The target is UPF0102 protein A2582_01510, from Candidatus Paceibacterota.

Target sequence (residues cited without a prefix): MTGAIGEQIACDFLVKNGYQILDRNLVFKKHEIDLIALDKRHQELVFVEVKTRQTGQFGNPSNAVGKTKLKSLQYVAQQYLRTTDLRNLYRFDIIAVTPGGVEHFENVTWP

Starting antibody Fv (heavy chain H: and light chain L:, each numbered sequentially): VH: DVQLQESGPSLVKPSQTLSLTCSVTGDSDLSGHWSWIRKFPGNRLEYMGFVTSSGSAYYNPSLKSRISITRDTSKNQYYLDLNSVTTEDTATYYCANYHGYYWGQGTLVTVSA VL: DIVLTQSPATLSVTPGNSVSLSCRASQSVYSLLHWYQQKSHESPRLLIKYTDMRASGIPSRFSGSGSGTDFTLSINSVETEDFGMYFCQQRFEPPYTFGGGTKLEIK

Here is the predicted structure of the unmutated complex.
Amino acid sequence: MTGAIGEQIACDFLVKNGYQILDRNLVFKKHEIDLIALDKRHQELVFVEVKTRQTGQFGNPSNAVGKTKLKSLQYVAQQYLRTTDLRNLYRFDIIAVTPGGVEHFENVTWP
Amino acid sequence: DVQLQESGPSLVKPSQTLSLTCSVTGDSDLSGHWSWIRKFPGNRLEYMGFVTSSGSAYYNPSLKSRISITRDTSKNQYYLDLNSVTTEDTATYYCANYHGYYWGQGTLVTVSA
Amino acid sequence: DIVLTQSPATLSVTPGNSVSLSCRASQSVYSLLHWYQQKSHESPRLLIKYTDMRASGIPSRFSGSGSGTDFTLSINSVETEDFGMYFCQQRFEPPYTFGGGTKLEIK
Repeated sequence: MTGAIGEQIACDFLVKNGYQILDRNLVFKKHEIDLIALDKRHQELVFVEVKTRQTGQFGNPSNAVGKTKLKSLQYVAQQYLRTTDLRNLYRFDIIAVTPGGVEHFENVTWP
Repeated sequence: DVQLQESGPSLVKPSQTLSLTCSVTGDSDLSGHWSWIRKFPGNRLEYMGFVTSSGSAYYNPSLKSRISITRDTSKNQYYLDLNSVTTEDTATYYCANYHGYYWGQGTLVTVSA
Repeated sequence: DIVLTQSPATLSVTPGNSVSLSCRASQSVYSLLHWYQQKSHESPRLLIKYTDMRASGIPSRFSGSGSGTDFTLSINSVETEDFGMYFCQQRFEPPYTFGGGTKLEIK
């Protein structure tokens, strides 16, 4: 499964589950976010990393987010809010895509 | 307030390089991507490309062999170079921020012998 | 490239009446569609971002709707300052193409 196909599956999953897609493949100063969506139910911006696998199972994705990556993601989120004049709270999610389905891990950076 | 202003020649001869500058002033903490867009006679808009905050650029494939978009962050200036112009490149040229919230006033460039 | 087809090309309206402008994409752009207004000798002005979110300072008579491939800009009770060109732009995939425009003119 390619990254492009995985991203499309993630977009369709998010829309089906009440999210509005706002941006994709956003880069700020060499930091990149795969997707940005609005959680319509909670009015919260969601910065999404899409992970794809050809086979196997996903481990705990929260263990894959280190302090350096968290700071990078927070920087991108703050720049996005500033440059788009959005005032929402935000969170970081992971969507894991395999041939067997989609798993959505919400708020993976919450302490 | 953020303000953008395009500057450069209003008349360019065929086969020359069209060079434009976008100067950004006002609320200066907009470190992001900046775009060039042009409007042809007859109201057709064309997205030309953008330059990122890191200096990388995207170019519309229709222009890729002729276009260069660059920046000088110390001056808050963004540049468009379009090589080998023809009369088909006559248009009003705009700079804009990546998300389309801020636009310059536009500059008409006529390509004529 | 993603093609955006705007219709009608020209829309004549008496001030006070309501109108809807159409933008159709050649493939799904999800909700990544913006609407701009452009009057003669002016720069484009962002009206609606992300399909249905009004940009700052835009009057509430402007609204957007749609998703995927079919999008609508609605103007309730058109005012005389609303006449001009309207363009949609997709932000899903570069080049971030524009529609051909709809001219809104007085009937």

All structures and binding effects here, however plausible, are computed predictions and have not been measured.

## Candidate 1: H:H33V

H:H33V puts valine in place of H:His33, a CDR-H1 residue that hydrogen-bonds to the backbone of Val27. Placed in the starting design, the replacement leaves predicted binding about where it was.

Valine makes no lasting contact with the target, so the histidine's hydrogen bond appears dispensable here. The starting design remains the incumbent.

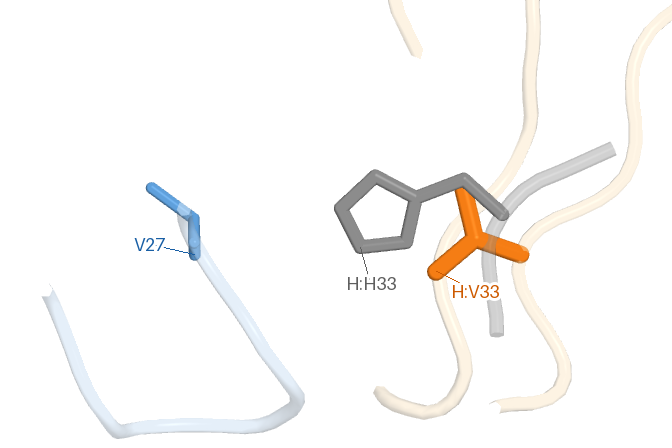
H:H33V beside Val27, with the old side chain gray, the new one orange and the target blue. Each close-up shows one of several predicted models, with close polar atoms joined by dashes; only those that persist from model to model count as bonds in the text.

## Candidate 2: L:Y30F

L:Y30F removes the hydroxyl from L:Tyr30 in CDR-L1, which rests against Ile21 and the helix residues Cys11, Asp12 and Val15, and hydrogen-bonds to Asp12. Predicted binding after the replacement is sharply reduced.

The complex cannot be modelled reliably, so the new contacts are unknown. Since phenylalanine keeps the ring, the likely cause is the loss of the hydroxyl's bond to Asp12. The tyrosine stays.

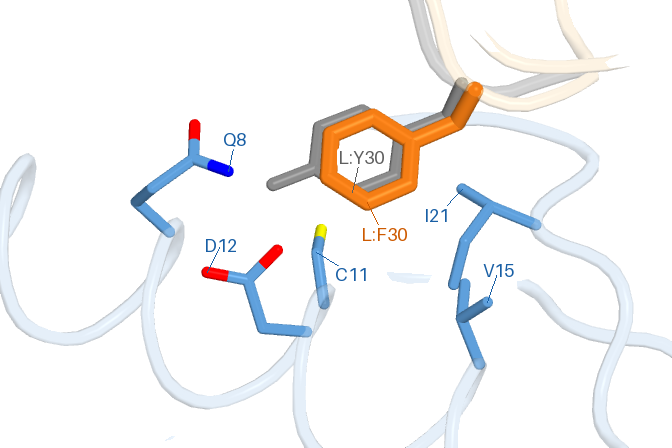
L:Y30F among Gln8, Cys11, Asp12, Val15 and Ile21.

## Candidate 3: L:Y30I

L:Y30I exchanges the same tyrosine, with its helix packing and Asp12 bond, for a branched aliphatic residue. Versus the incumbent, this candidate is predicted to bind far worse.

Again no dependable structure emerges. Neither isoleucine nor phenylalanine can donate a side-chain hydrogen bond, which suggests that hydrophobicity alone does not satisfy this site. The incumbent stands.

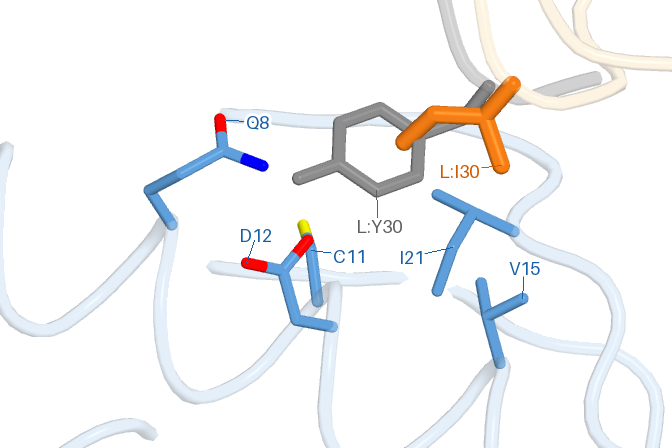
L:Y30I with Gln8, Cys11, Asp12, Val15 and Ile21.

## Candidate 4: H:H99F

H:H99F replaces H:His99 in CDR-H3, which leans on Thr84. The comparison with the incumbent comes out better for predicted binding.

Phenylalanine keeps the Thr84 contact and also reaches Tyr80 and Thr83, while H:Asp29 loses its backbone hydrogen bond to Arg82. The larger, less polar ring probably suits the aromatic ring and threonine methyl groups of this helix well enough to outweigh that loss. This candidate becomes the incumbent.

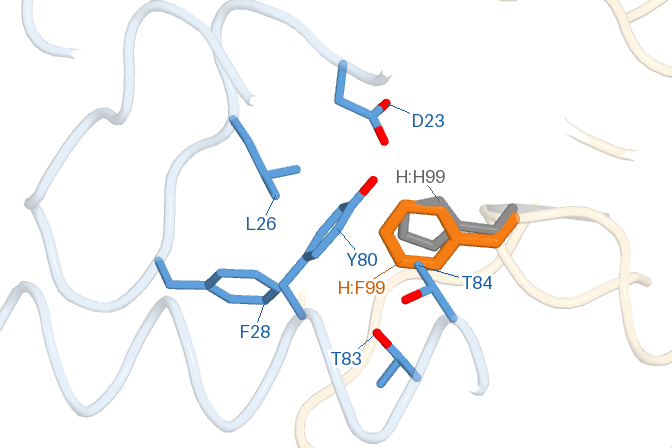
H:H99F with Asp23, Leu26, Phe28, Tyr80, Thr83 and Thr84.

## Candidate 5: L:F92Y

L:F92Y adds a hydroxyl to L:Phe92 in CDR-L3, which lies against Arg24 and hydrogen-bonds to it through its own backbone. In the incumbent, the replacement shifts computed binding favorably.

Tyrosine makes the same contacts, while H:Ser31 and H:Phe99 gain packing against Phe28. Nothing local explains the improvement, though a subtle resettling of the interface may contribute. L:Tyr92 is carried forward.

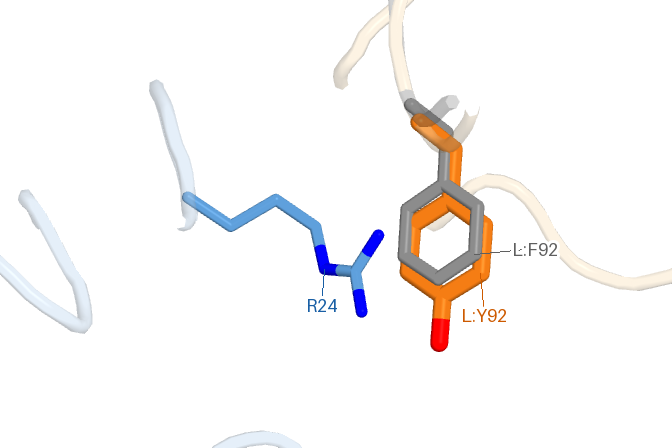
L:F92Y next to Arg24.

## Candidate 6: H:S53D and L:L32M

H:S53D changes a CDR-H2 serine that touches Lys29 and hydrogen-bonds to its backbone. L:L32M changes a CDR-L1 leucine lying along the strand from Ile21 to Arg24. After both replacements, modelled binding is improved.

Both new residues keep their predecessors' contacts. Aspartate may complement the charge of Lys29, although no salt bridge appears, and flexible methionine may fit the strand more closely. Neither can be credited separately, and both enter the incumbent.

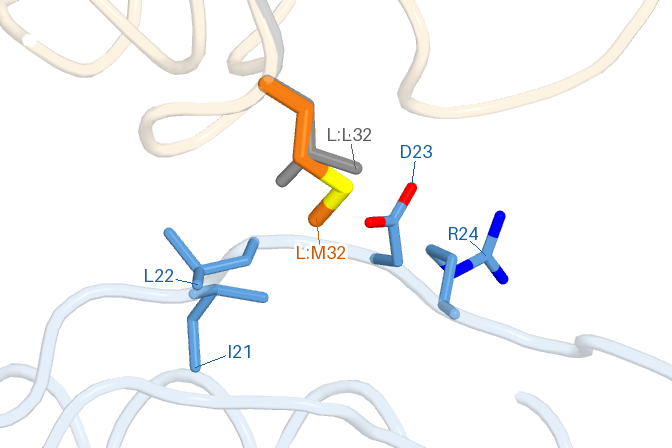
L:L32M along Ile21, Leu22, Asp23 and Arg24.

## Candidate 7: H:H33F and H:D53R

H:H33F replaces the histidine that bonds to the Val27 backbone and now also touches Phe28, while H:D53R reverses the charge of the residue holding Lys29. Against the incumbent, the pair is expected to bind far worse.

There is no trustworthy bound arrangement to inspect. Since H:His33 tolerates valine in the starting design, suspicion falls on a bulky, positive arginine beside Lys29, but the phenylalanine cannot be cleared. Neither is kept.

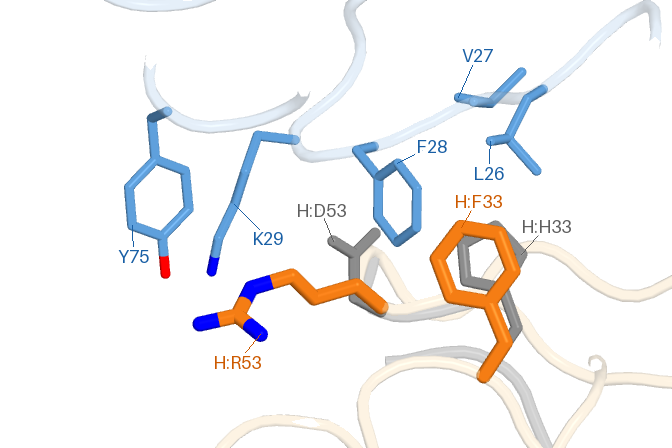
H:H33F and H:D53R laid onto the earlier design's pose, with Leu26, Val27, Phe28, Lys29 and Tyr75.

## Candidate 8: H:S31N

H:S31N enlarges H:Ser31 in CDR-H1, which has no persistent target contact in the current incumbent. Set side by side, the two designs are about equivalent in predicted binding.

Asparagine only grazes Phe28, probably too lightly to matter. The serine is retained.

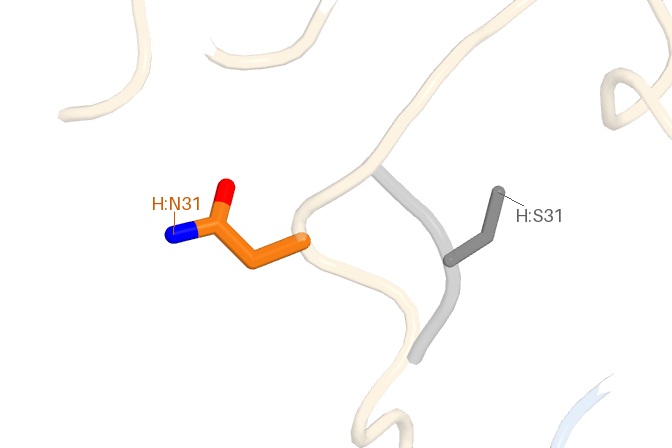
H:S31N, with the old binder laid onto the new pose and no target residue close enough to draw.

## Candidate 9: H:Y101F and L:Y50K

H:Y101F alters a CDR-H3 tyrosine that touches Thr84 and bonds to its backbone. L:Y50K replaces a CDR-L2 tyrosine that covers Leu22 and Asp23, hydrogen-bonds to Asp23 and Tyr80, and bonds to Gln20 through its own backbone. Placed in the incumbent, the pair shifts predicted binding very unfavorably.

H:Phe101 keeps its packing but loses the hydrogen bond. L:Lys50 retains the Gln20 and Leu22 contacts, bonds to the Leu22 backbone and forms a salt bridge with Asp23, but lets go of Tyr80. Elsewhere, H:Leu30 leaves Thr83, and the bonds from H:Asp53 to Lys29 and L:Lys49 to Asp85 disappear. The salt bridge apparently cannot repay these losses, which cannot be apportioned between the replacements. Both tyrosines stay.

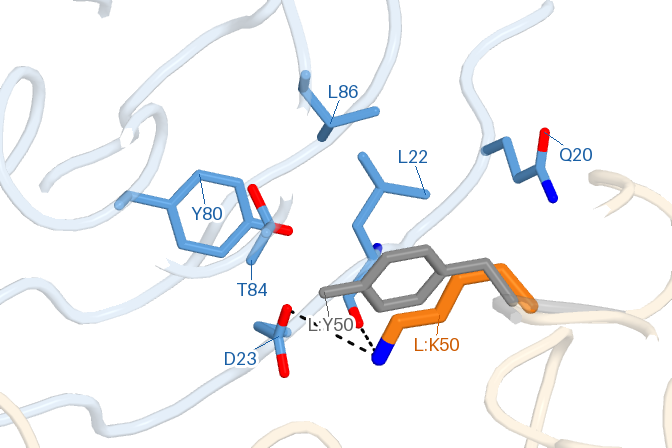
L:Y50K with Gln20, Leu22, Asp23, Tyr80, Thr84 and Leu86.

## Candidate 10: L:D52E and L:Y92Q

L:D52E lengthens a CDR-L2 aspartate that hydrogen-bonds to Gln20, and L:Y92Q removes the ring lying against Arg24. Binding after these replacements is reduced, as modelled.

Glutamate merely brushes Gln20. Glutamine still contacts Arg24 and hydrogen-bonds to it, though no longer through its own backbone. The H:Leu30 contact with Thr83 and the L:Lys49 bond to Asp85 also lapse. The longer acid may overshoot its partner, or Arg24 may prefer an aromatic face. The incumbent is unchanged.

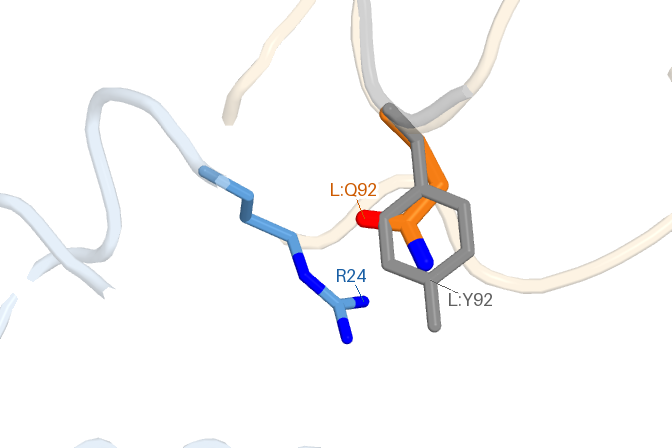
L:Y92Q beside Arg24.

## Candidate 11: L:T51A

L:T51A trims L:Thr51, a CDR-L2 residue with no stable target contact. Versus the incumbent, the candidate is predicted to bind about equally well.

Alanine does not engage the target either, which probably explains the tolerance. A salt bridge appears between H:Asp29 and Arg82 without evident benefit. The threonine remains.

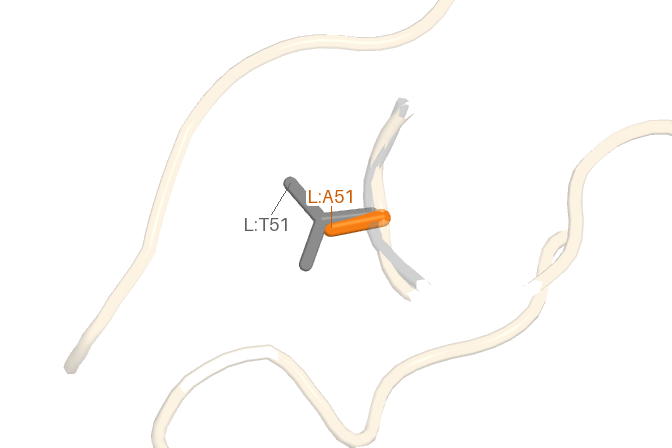
L:T51A, with no target residue near enough to show.

## Candidate 12: L:S31D

L:S31D puts a negative charge at L:Ser31 in CDR-L1, which sits against Gln20. The computed binding comparison with the incumbent comes out far worse.

Aspartate keeps that contact and hydrogen-bonds to the Ile21 backbone, and H:Asp29 regains its backbone bond to Arg82, so the contacts do not explain the drop. One possibility is the cost of partly burying a carboxylate against a surface that already carries Asp12 and Asp23. The replacement is dropped.

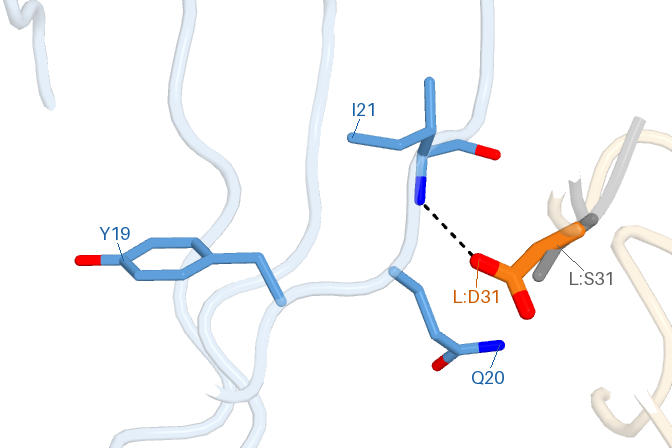
L:S31D near Tyr19, Gln20 and Ile21.

## Candidate 13: L:S31Y and L:Y50Q

L:S31Y puts a large ring where serine meets Gln20, and L:Y50Q replaces the tyrosine spanning Leu22, Asp23 and Tyr80. Introduced into the incumbent, they shift expected binding steeply downward.

The binder cannot be placed with confidence. Crowding near Gln20 and loss of the tyrosine's link between strand and helix are both plausible causes. Neither replacement goes forward.

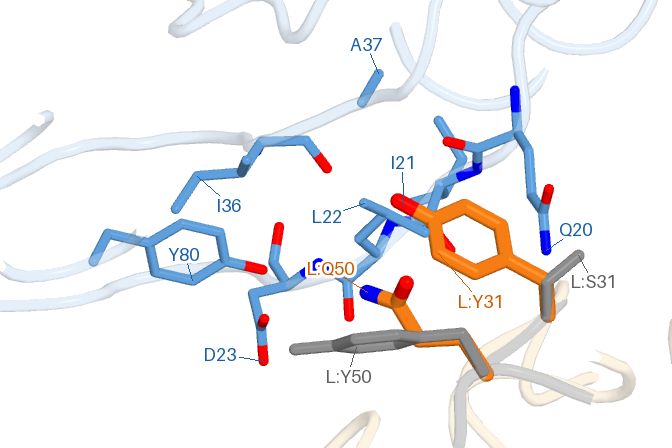
L:S31Y and L:Y50Q laid onto the earlier design's pose, with Gln20 to Asp23, Ile36, Ala37 and Tyr80.

## Candidate 14: H:L30M and L:S56T

H:L30M changes a CDR-H1 leucine resting on Thr83, and L:S56T changes a CDR-L2 serine that just reaches Asp85. Predicted binding after the pair is essentially unchanged.

Methionine loses steady contact with the target, while threonine gains a hydrogen bond to Asp85. The effects may cancel, or both may be small. The incumbent holds.

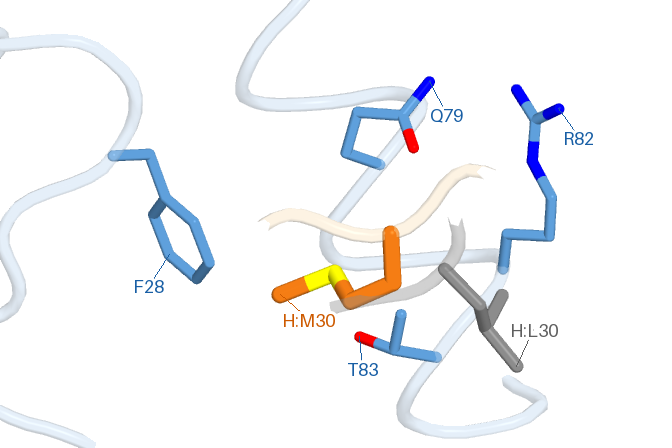
H:L30M with Phe28, Gln79, Arg82 and Thr83.

## Candidate 15: H:H33Y

H:H33Y substitutes tyrosine for the histidine that bonds to the Val27 backbone and touches Phe28. Compared with the incumbent, it is expected to bind about as well.

Tyrosine preserves the hydrogen bond and moves its packing to Val27, while L:Lys49 loses its bond to Asp85. A larger ring evidently can fit, which points further toward H:D53R as the problem in candidate 7, without proving it. The histidine stays.

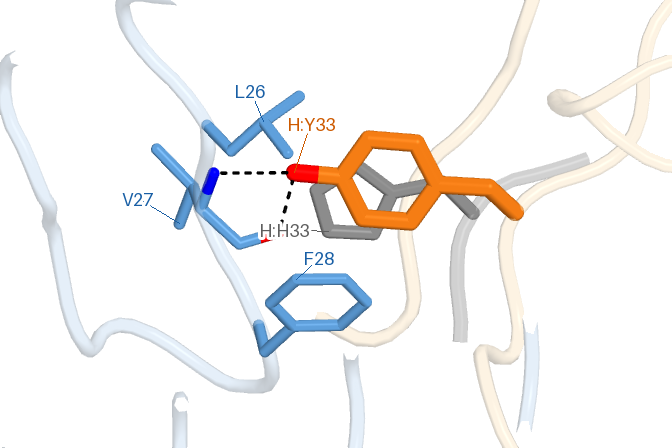
H:H33Y beside Leu26, Val27 and Phe28.

## The resulting design and what the predictions favor

The best design is candidate 6, which carries H:S53D, H:H99F, L:L32M and L:F92Y. It is predicted to bind far better than the start, and its interface is modelled with confidence.

Final sequence: VH: DVQLQESGPSLVKPSQTLSLTCSVTGDSDLSGHWSWIRKFPGNRLEYMGFVTDSGSAYYNPSLKSRISITRDTSKNQYYLDLNSVTTEDTATYYCANYFGYYWGQGTLVTVSA VL: DIVLTQSPATLSVTPGNSVSLSCRASQSVYSMLHWYQQKSHESPRLLIKYTDMRASGIPSRFSGSGSGTDFTLSINSVETEDFGMYFCQQRYEPPYTFGGGTKLEIK

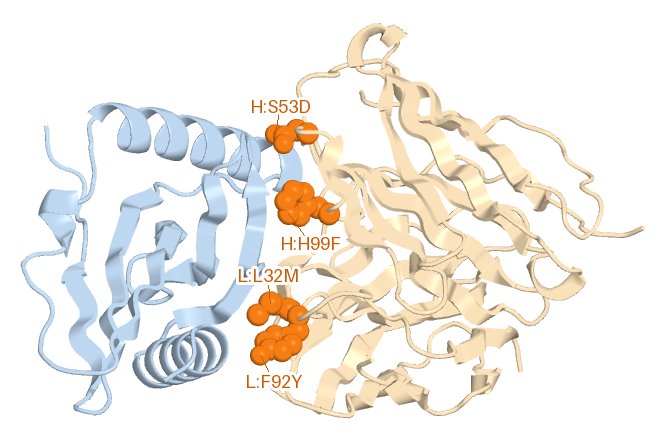
The whole final complex, with the target pale blue, the binder pale orange and side chains that differ from the start as orange spheres.

The predictions favor a light chain that follows the target's Gln20 to Arg24 strand and ties it to the neighboring helices. The clearest requirement is L:Tyr30, with its hydroxyl directed at Asp12. Tyrosine is also the preferred residue at L:92, against Arg24, and L:31 does best as a small, neutral serine. Paired replacements give less direct support to L:Tyr50 between Asp23 and Tyr80, a flexible hydrophobic L:Met32 along the strand, and the short L:Asp52 at Gln20.

In the heavy chain, they favor a nonpolar ring at H:99, which in the final design nestles among Leu26, Phe28, Tyr80, Thr83 and Thr84. H:Asp53 by Lys29 and H:Tyr101 on Thr84 are worth keeping, again on paired evidence. H:31, H:33 and L:51 accept the single replacements tried without gain, as H:30 and L:56 do together.

The predictions argue against purely hydrophobic residues at L:30 and aspartate at L:31. Less certainly, they disfavor bulk at L:31, a positive charge at H:53, and giving up the rings at L:50 and L:92, even for side chains that offer a new hydrogen bond or salt bridge.